How do you get a small protein to grip a surface that mixes exposed backbone, aromatic rings and charges of both signs? Every polar group we cover gives up water and needs something in return. That is the problem posed by this site on the catalytic subunit of molybdopterin synthase from Pseudomonadota.

Here is the target: MILVSPADFSVADQIAALRQRTAGDAGALVSFTGYVRDYAQGQGTQSLYLEHYPGMCENEILSICQEAAARWSVLDYTVVHRVGELPLSEQIVLVAVASAHRGEAFRACEYIIDALKTRAPFWKRETLSDGQKFWVQQRESDTEKTEQWRHGDKGESA

And here is our starting minibinder, 72 residues long: GRRDYSLTGFFEFDGKVYKYKASNGTGTVYIKEDDKLSKVKLSDTDKLKDVLPEEVAEEFKEKIEEWKKELQ

Every structure and outcome here comes from prediction, and none from experiment. We compare each mutant with the parent sequence, the best design so far. Edited residues always belong to the binder, and the residues they touch to the target.

## Mutant 1: positions 9 and 30

We begin with Gly9 to Leu and Tyr30 to Trp. Gly9, in the first strand, grazes target Trp123, Val136 and Gln137; Tyr30, in the third, rests on Met56 and Pro121.

The predicted result is a large setback. No reliable bound arrangement emerges. Both edits add bulk, so crowding is plausible, but we cannot say where.

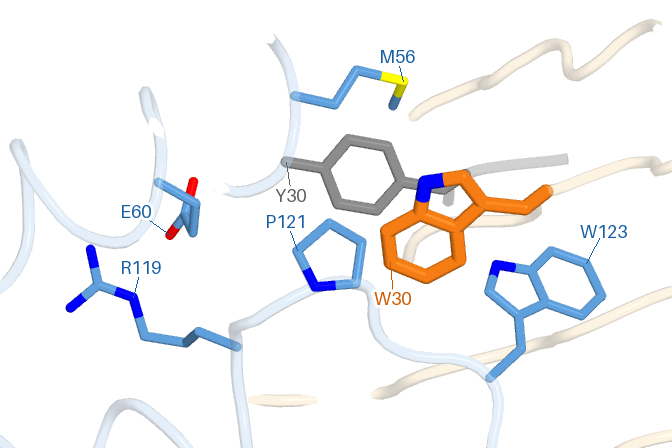
Tyr30 to Trp near target Met56, Pro121 and Trp123, with the old side chain gray, the new one orange and target residues blue. In every panel, a dashed line is a polar contact in that particular model; a bond that most other predictions lack is treated as absent in the text.

## Mutant 2: positions 4 and 8

Next come Asp4 to Thr and Thr8 to Phe. Asp4, in a loop, touches target Thr118 and the like-charged Asp142, with which it shares a backbone hydrogen bond. Thr8 pairs backbones with Gln138.

With these edits, predicted binding appears greatly diminished, and the binder has no dependable placement. Either edit might disturb the backbone pairing along this edge.

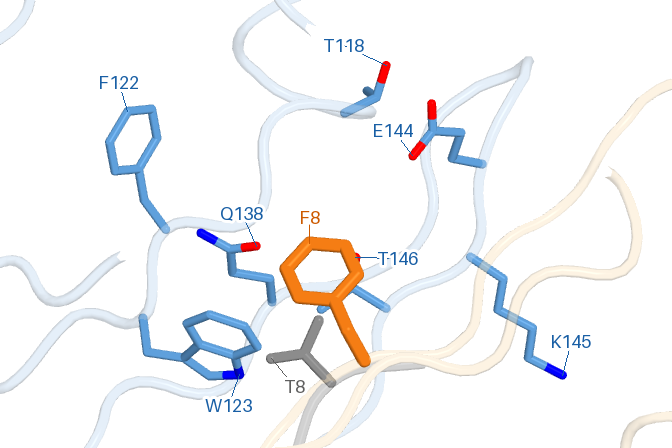
Thr8 to Phe, with target Phe122, Trp123 and Gln138.

## Mutant 3: positions 4 and 32

Now take Asp4 to Phe and Lys32 to Pro. Asp4 lies against target Thr118 and Asp142. Lys32, in the third strand, lies on Tyr53 and Trp123 and forms a salt bridge with Glu51.

This mutant gives a large loss in predicted affinity, with no trustworthy complex. Proline removes both a charge and a backbone hydrogen-bond donor, though Phe4 may contribute too.

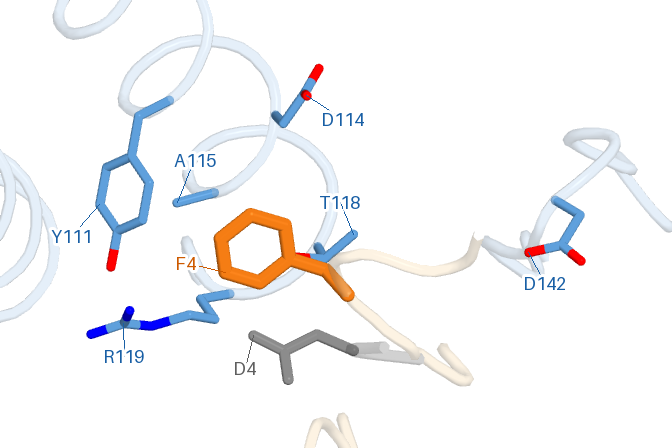
Asp4 to Phe, with target Thr118, Arg119 and Asp142.

## Mutant 4: positions 23 and 63

Here we have Ser23 to Thr and Lys63 to Ser. Ser23, in the second strand, hydrogen bonds to the backbone of target Thr118. Lys63, in the second helix, has no lasting contact.

In sum, the prediction is a setback. Thr23 keeps the bond and adds contact with Arg119, Ser63 stays clear of the target, and binder Thr26 loses target Glu60. The extra methyl may nudge the neighboring loop.

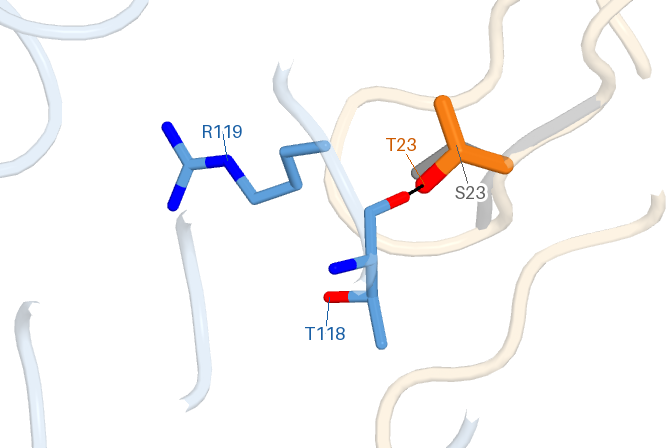
Ser23 to Thr, with target Thr118 and Arg119.

## Mutant 5: positions 6 and 32

Consider Ser6 to Met and Lys32 to Arg. Ser6 touches target Thr118 and hydrogen bonds with Glu140, partly backbone to backbone. Lys32 pairs with Glu51.

Modelled binding appears sharply weakened, and no convincing pose remains. Arginine keeps the charge, so the trouble may be its broader tip, or methionine's length and missing hydroxyl.

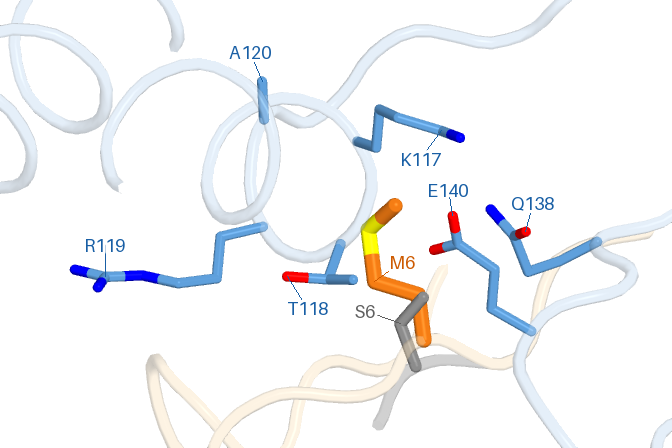
Ser6 to Met, with target Lys117, Thr118 and Glu140.

## Mutant 6: positions 10 and 19

The edits are Phe10 to Trp and Lys19 to Met. Phe10 sits against target Trp135, Gln137 and His151. Lys19, in the second strand, lies along Trp123 and Trp135 and bridges to Glu51.

Predicted affinity falls steeply, and the binder's position becomes uncertain. Methionine cannot replace the salt bridge, and the larger ring may also fit poorly.

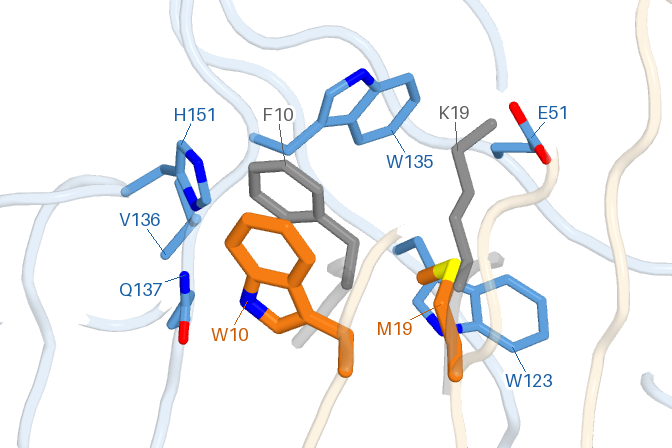
Lys19 to Met and Phe10 to Trp, laid onto the parent's pose, with target Glu51, Trp123 and Trp135.

## Mutant 7: positions 39 and 70

Now for Lys39 to Arg and Glu70 to Asp. Lys39, in the fourth strand, touches target Met56, while Glu70, in the second helix, forms a salt bridge with Arg139.

The computed verdict is a setback. Both contacts survive, but binder Arg3 loses its bridge to target Glu144. The shorter acid might tug the binder aside, though the contacts do not settle this.

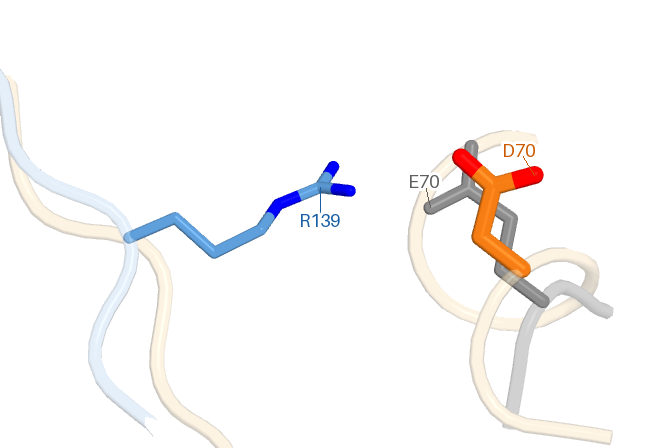
Glu70 to Asp, with target Arg139.

## Mutant 8: positions 5 and 10

We turn to Tyr5 to Ser and Phe10 to Tyr, both in the first strand. Tyr5 leans on target Ser141, and Phe10 on Trp135, Gln137 and His151.

With this pair, predicted binding appears enhanced, and both edits enter the parent sequence. Ser5 hydrogen bonds to the backbone of Glu140, while Tyr10 keeps the same three partners. The new bond may help secure the strand, but we cannot separate the two edits.

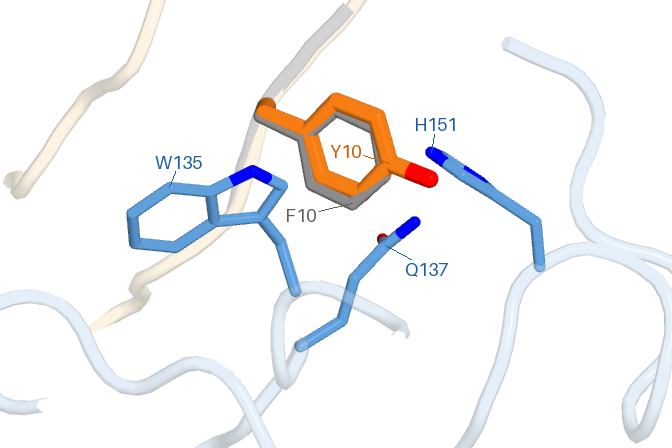
Phe10 to Tyr, with target Trp135, Gln137 and His151.

## Mutant 9: positions 3 and 32

Next are Arg3 to Lys and Lys32 to Ile. Arg3 now only brushes target Asp142 and Thr143; Lys32 still contacts Glu51, Tyr53 and Trp123.

We get a large loss of predicted affinity and no credible docked structure. Isoleucine cannot pair with Glu51, which makes it the likelier cause.

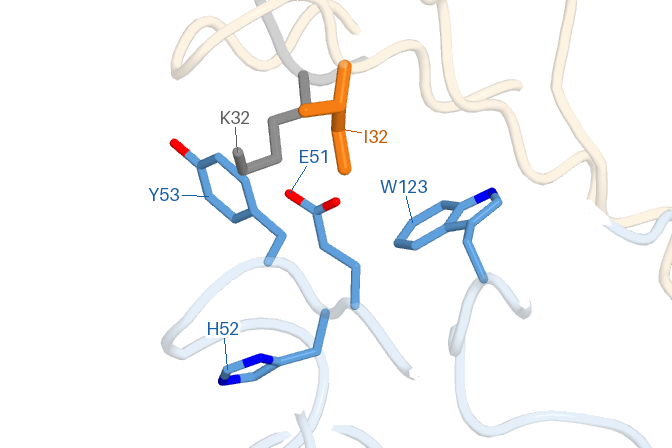
Lys32 to Ile, with target Glu51, Tyr53 and Trp123.

## Mutant 10: positions 10 and 67

Take Tyr10 to Ser and Trp67 to Gln. Tyr10 covers target Trp135, Gln137 and His151, and Trp67, in the second helix, just reaches Arg139.

The prediction amounts to a neutral change, so the parent stays. Ser10 still touches Trp135 and makes a backbone hydrogen bond to Gln137. Gln67 hydrogen bonds to Arg139, while binder Ser5 loses its bond to Glu140. New polar contacts may offset the lost ring.

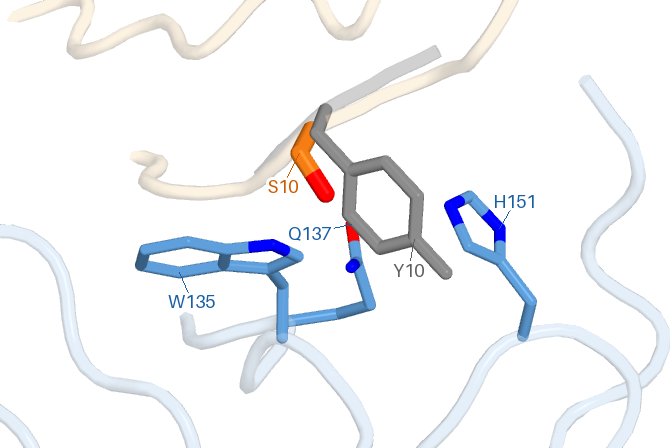
Tyr10 to Ser, with target Trp135, Gln137 and His151.

## Mutant 11: positions 9 and 25

Here are Gly9 to Ser and Gly25 to Glu. Gly9 skims target Trp123, Val136 and Gln137, and Gly25, in a loop, skims Arg119.

Computed binding appears diminished. Ser9 hydrogen bonds to Gln137; Glu25 bonds to Thr118 and touches Arg119, but approaches the negative Asp142. Binder Asp4 and Ser5 each lose a hydrogen bond. Repulsion may outweigh the added contacts.

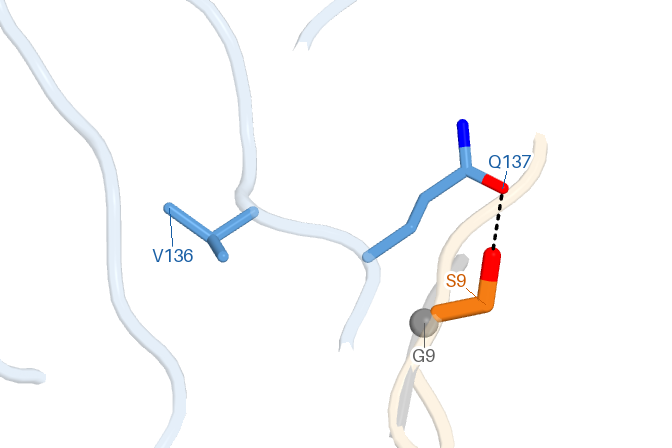
Gly9 to Ser, with target Val136 and Gln137.

## Mutant 12: positions 20 and 25

Now we try Tyr20 to Phe and Gly25 to Ala. Tyr20, in the second strand, makes a backbone hydrogen bond to target Trp123. Gly25 is in faint contact with Arg119.

This mutant gives a large gain in predicted affinity and becomes the parent sequence. Phe20 keeps the bond, and Ala25 settles against Arg119. Binder Ser6 gains a bond to the backbone of target Lys117 and binder Val17 meets Trp135, though some packing elsewhere goes. Alanine may steady the loop, and phenylalanine may avoid burying a hydroxyl; the credit stays joint.

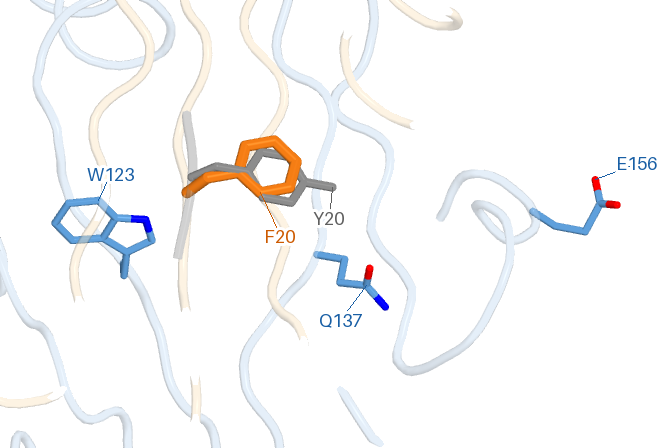
Tyr20 to Phe, with target Trp123 and Gln137.

## Mutant 13: positions 20 and 21

Next come Phe20 to Tyr and Lys21 to Tyr. Phe20's backbone bonds to target Trp123. Lys21 touches Ala120 and Trp123 and hydrogen bonds to the backbones of Lys117 and Ala120.

The predicted outcome is a large setback. Tyr20 keeps its bond, but Tyr21 trades both of lysine's for one to the Arg119 backbone and spreads onto Met56 and Pro121. The binder shifts, and its Asp4 loses its packing. The ring probably cannot mimic lysine's slender reach.

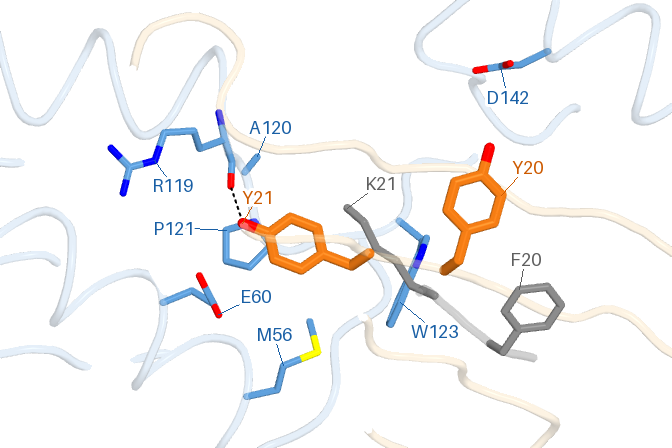
Lys21 to Tyr and Phe20 to Tyr, with target Arg119, Ala120, Pro121 and Trp123.

## Mutant 14: positions 4 and 63

Consider Asp4 to Tyr and Lys63 to Ser. Asp4 contacts target Thr118 and Asp142, and Lys63 now grazes Gly152.

With these edits, predicted binding appears reduced. Tyr4 keeps the backbone bonds to Asp142 but no longer packs against it, and Ser63 has no steady partner. Binder Thr26, Tyr30 and Lys32 each lose a contact. Removing the like-charge pairing is apparently not enough.

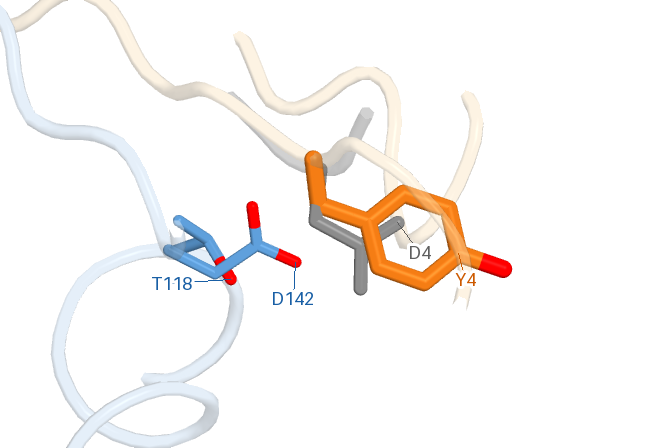
Asp4 to Tyr, with target Thr118 and Asp142.

## Mutant 15: positions 10 and 20

The edits are Tyr10 to Pro and Phe20 to Tyr. Tyr10 rests on target Trp135 and Gln137, while Phe20 holds its backbone bond to Trp123.

The result is a loss of predicted affinity. Both new residues hydrogen bond to Gln137, yet binder Val17 leaves Trp135 and binder Lys21 loses its bond to Ala120. This fits a preference for Phe20, although proline may itself distort the first strand.

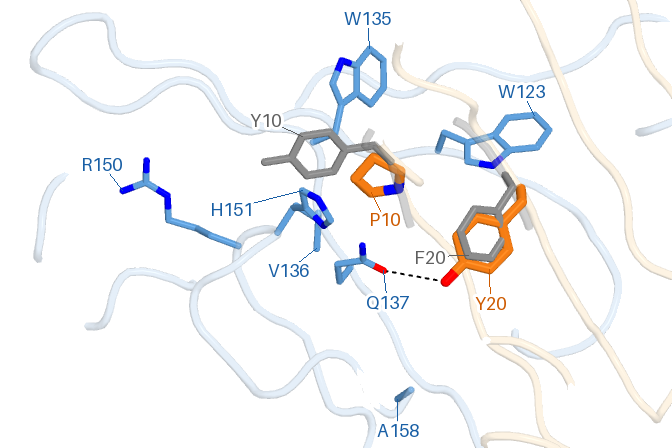
Tyr10 to Pro and Phe20 to Tyr, with target Trp123, Trp135 and Gln137.

## Mutant 16: positions 9 and 63

Now take Gly9 to Tyr and Lys63 to Thr. The old residues only brush target Gln137 and Gly152, respectively.

In sum, the computed change is neutral, and we keep the parent. Tyr9 lies against Gln137, Thr63 has no regular contact, and binder Ser5 loses its bond to Glu140. Position 9 evidently has room for a ring, which casts suspicion on Trp30 in our first mutant.

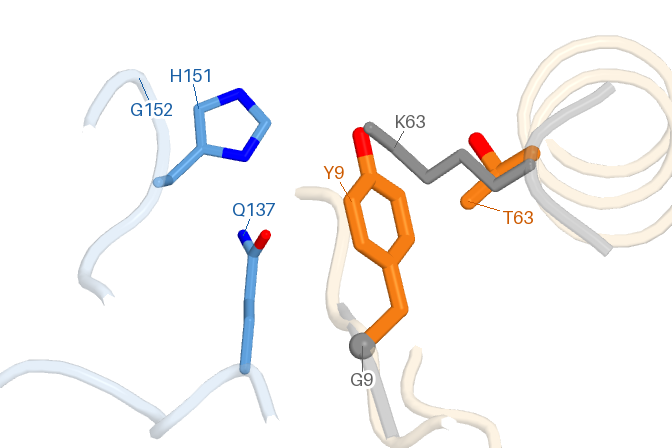
Gly9 to Tyr and Lys63 to Thr, with target Gln137, His151 and Gly152.

## Mutant 17: positions 4 and 21

Here we have Asp4 to Phe and Lys21 to Arg. Asp4 sits by target Thr118 and Asp142; Lys21 bonds to the backbones of Lys117 and Ala120.

Modelled binding appears greatly diminished, with no secure pose. Since Tyr4 allowed a complex, arginine's wider tip is a reasonable suspect, but both mutants carrying Phe4 lose their pose.

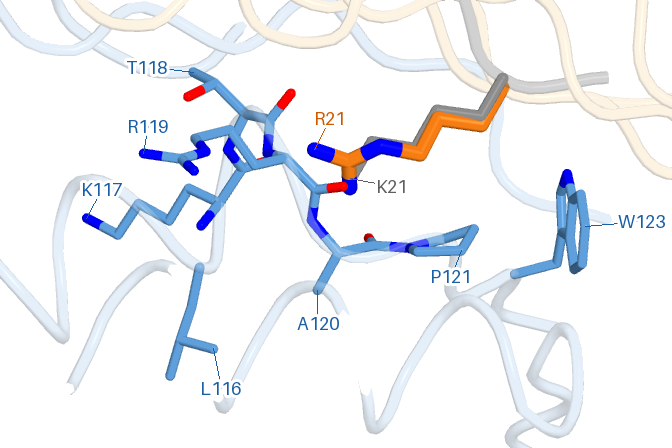
Lys21 to Arg, laid onto the parent's pose, with target Lys117, Ala120 and Trp123.

## Mutant 18: positions 32 and 39

We move to Lys32 to Phe and Lys39 to Ala. Lys32 touches target Trp123, bridges to Glu51 and bonds to the His52 backbone. Lys39 lies on Met56.

Predicted affinity drops heavily, and no reliable complex forms. Phenylalanine can make neither polar interaction, and alanine probably falls short of Met56.

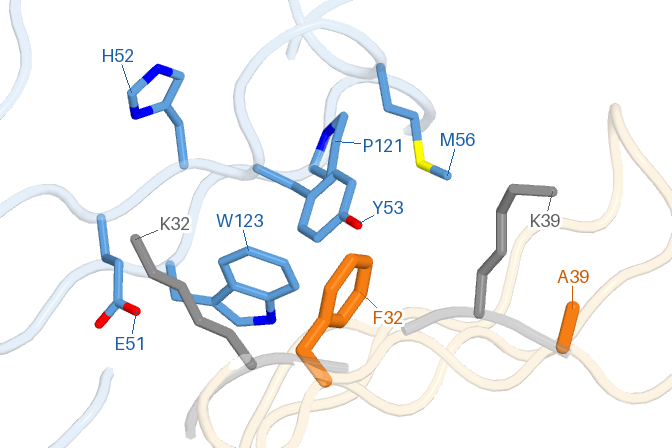
Lys32 to Phe and Lys39 to Ala, with target Glu51, His52 and Met56.

## Mutant 19: positions 19 and 25

Consider Lys19 to Glu and Ala25 to Ser. Lys19 pairs with target Glu51 and lies along Trp123 and Trp135; Ala25 touches Arg119.

The prediction is a large setback, leaving the binder without a well-defined position. Charge reversal beside Glu51 is the likelier reason, although Ser25 is not tested alone.

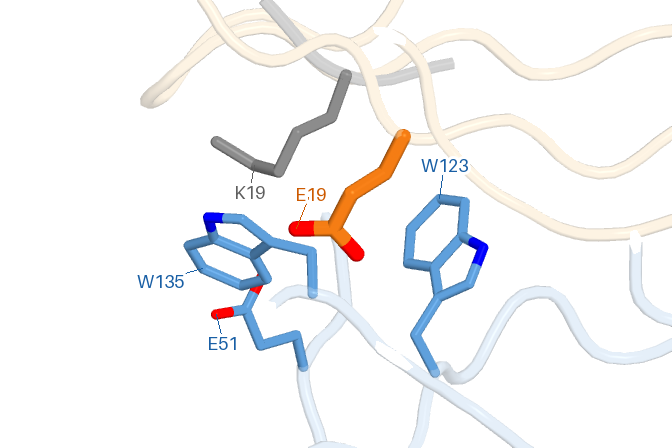
Lys19 to Glu, with target Glu51, Trp123 and Trp135.

## What this target wants

Our best design is mutant 12, carrying Tyr5 to Ser, Phe10 to Tyr, Tyr20 to Phe and Gly25 to Ala. It is predicted to bind far better than the start, with a confidently modelled interface.

Its sequence is: GRRDSSLTGYFEFDGKVYKFKASNATGTVYIKEDDKLSKVKLSDTDKLKDVLPEEVAEEFKEKIEEWKKELQ

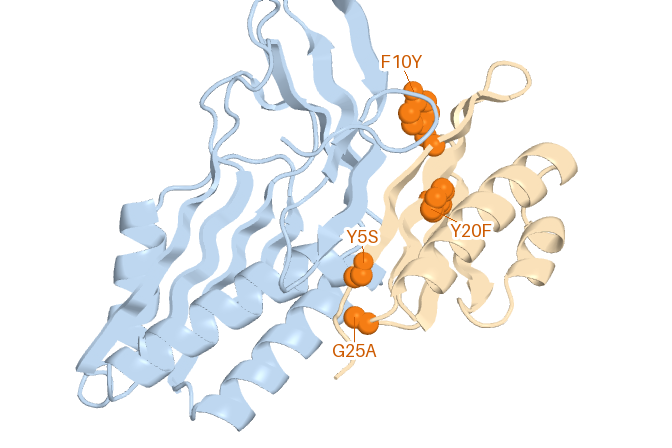
The whole final complex, with the target pale blue, the binder pale orange and side chains that differ from the start as orange spheres.

Because the edits come in pairs, each preference is an inference. The predictions favor backbone pairing from binder Asp4, Ser6 and Thr8 to target Asp142, Glu140 and Gln138, supported by a small polar Ser5. They favor three binder lysines: Lys19 and Lys32 lying on target Trp123 and pairing with Glu51, and Lys21 reaching the backbones of Lys117 and Ala120. Every mutant replacing one of these fares far worse, even with arginine.

They also favor binder Phe20 together with a small, uncharged Ala25 against target Arg119, while keeping binder Tyr30 on Met56 and Pro121, and binder Glu70 opposite Arg139. Positions 9 and 10 look more forgiving. The predictions argue against acids at 19 or 25, against bulk at 4, 6 or 8, and against trading the existing hydrogen bonds and salt bridges for more contact surface.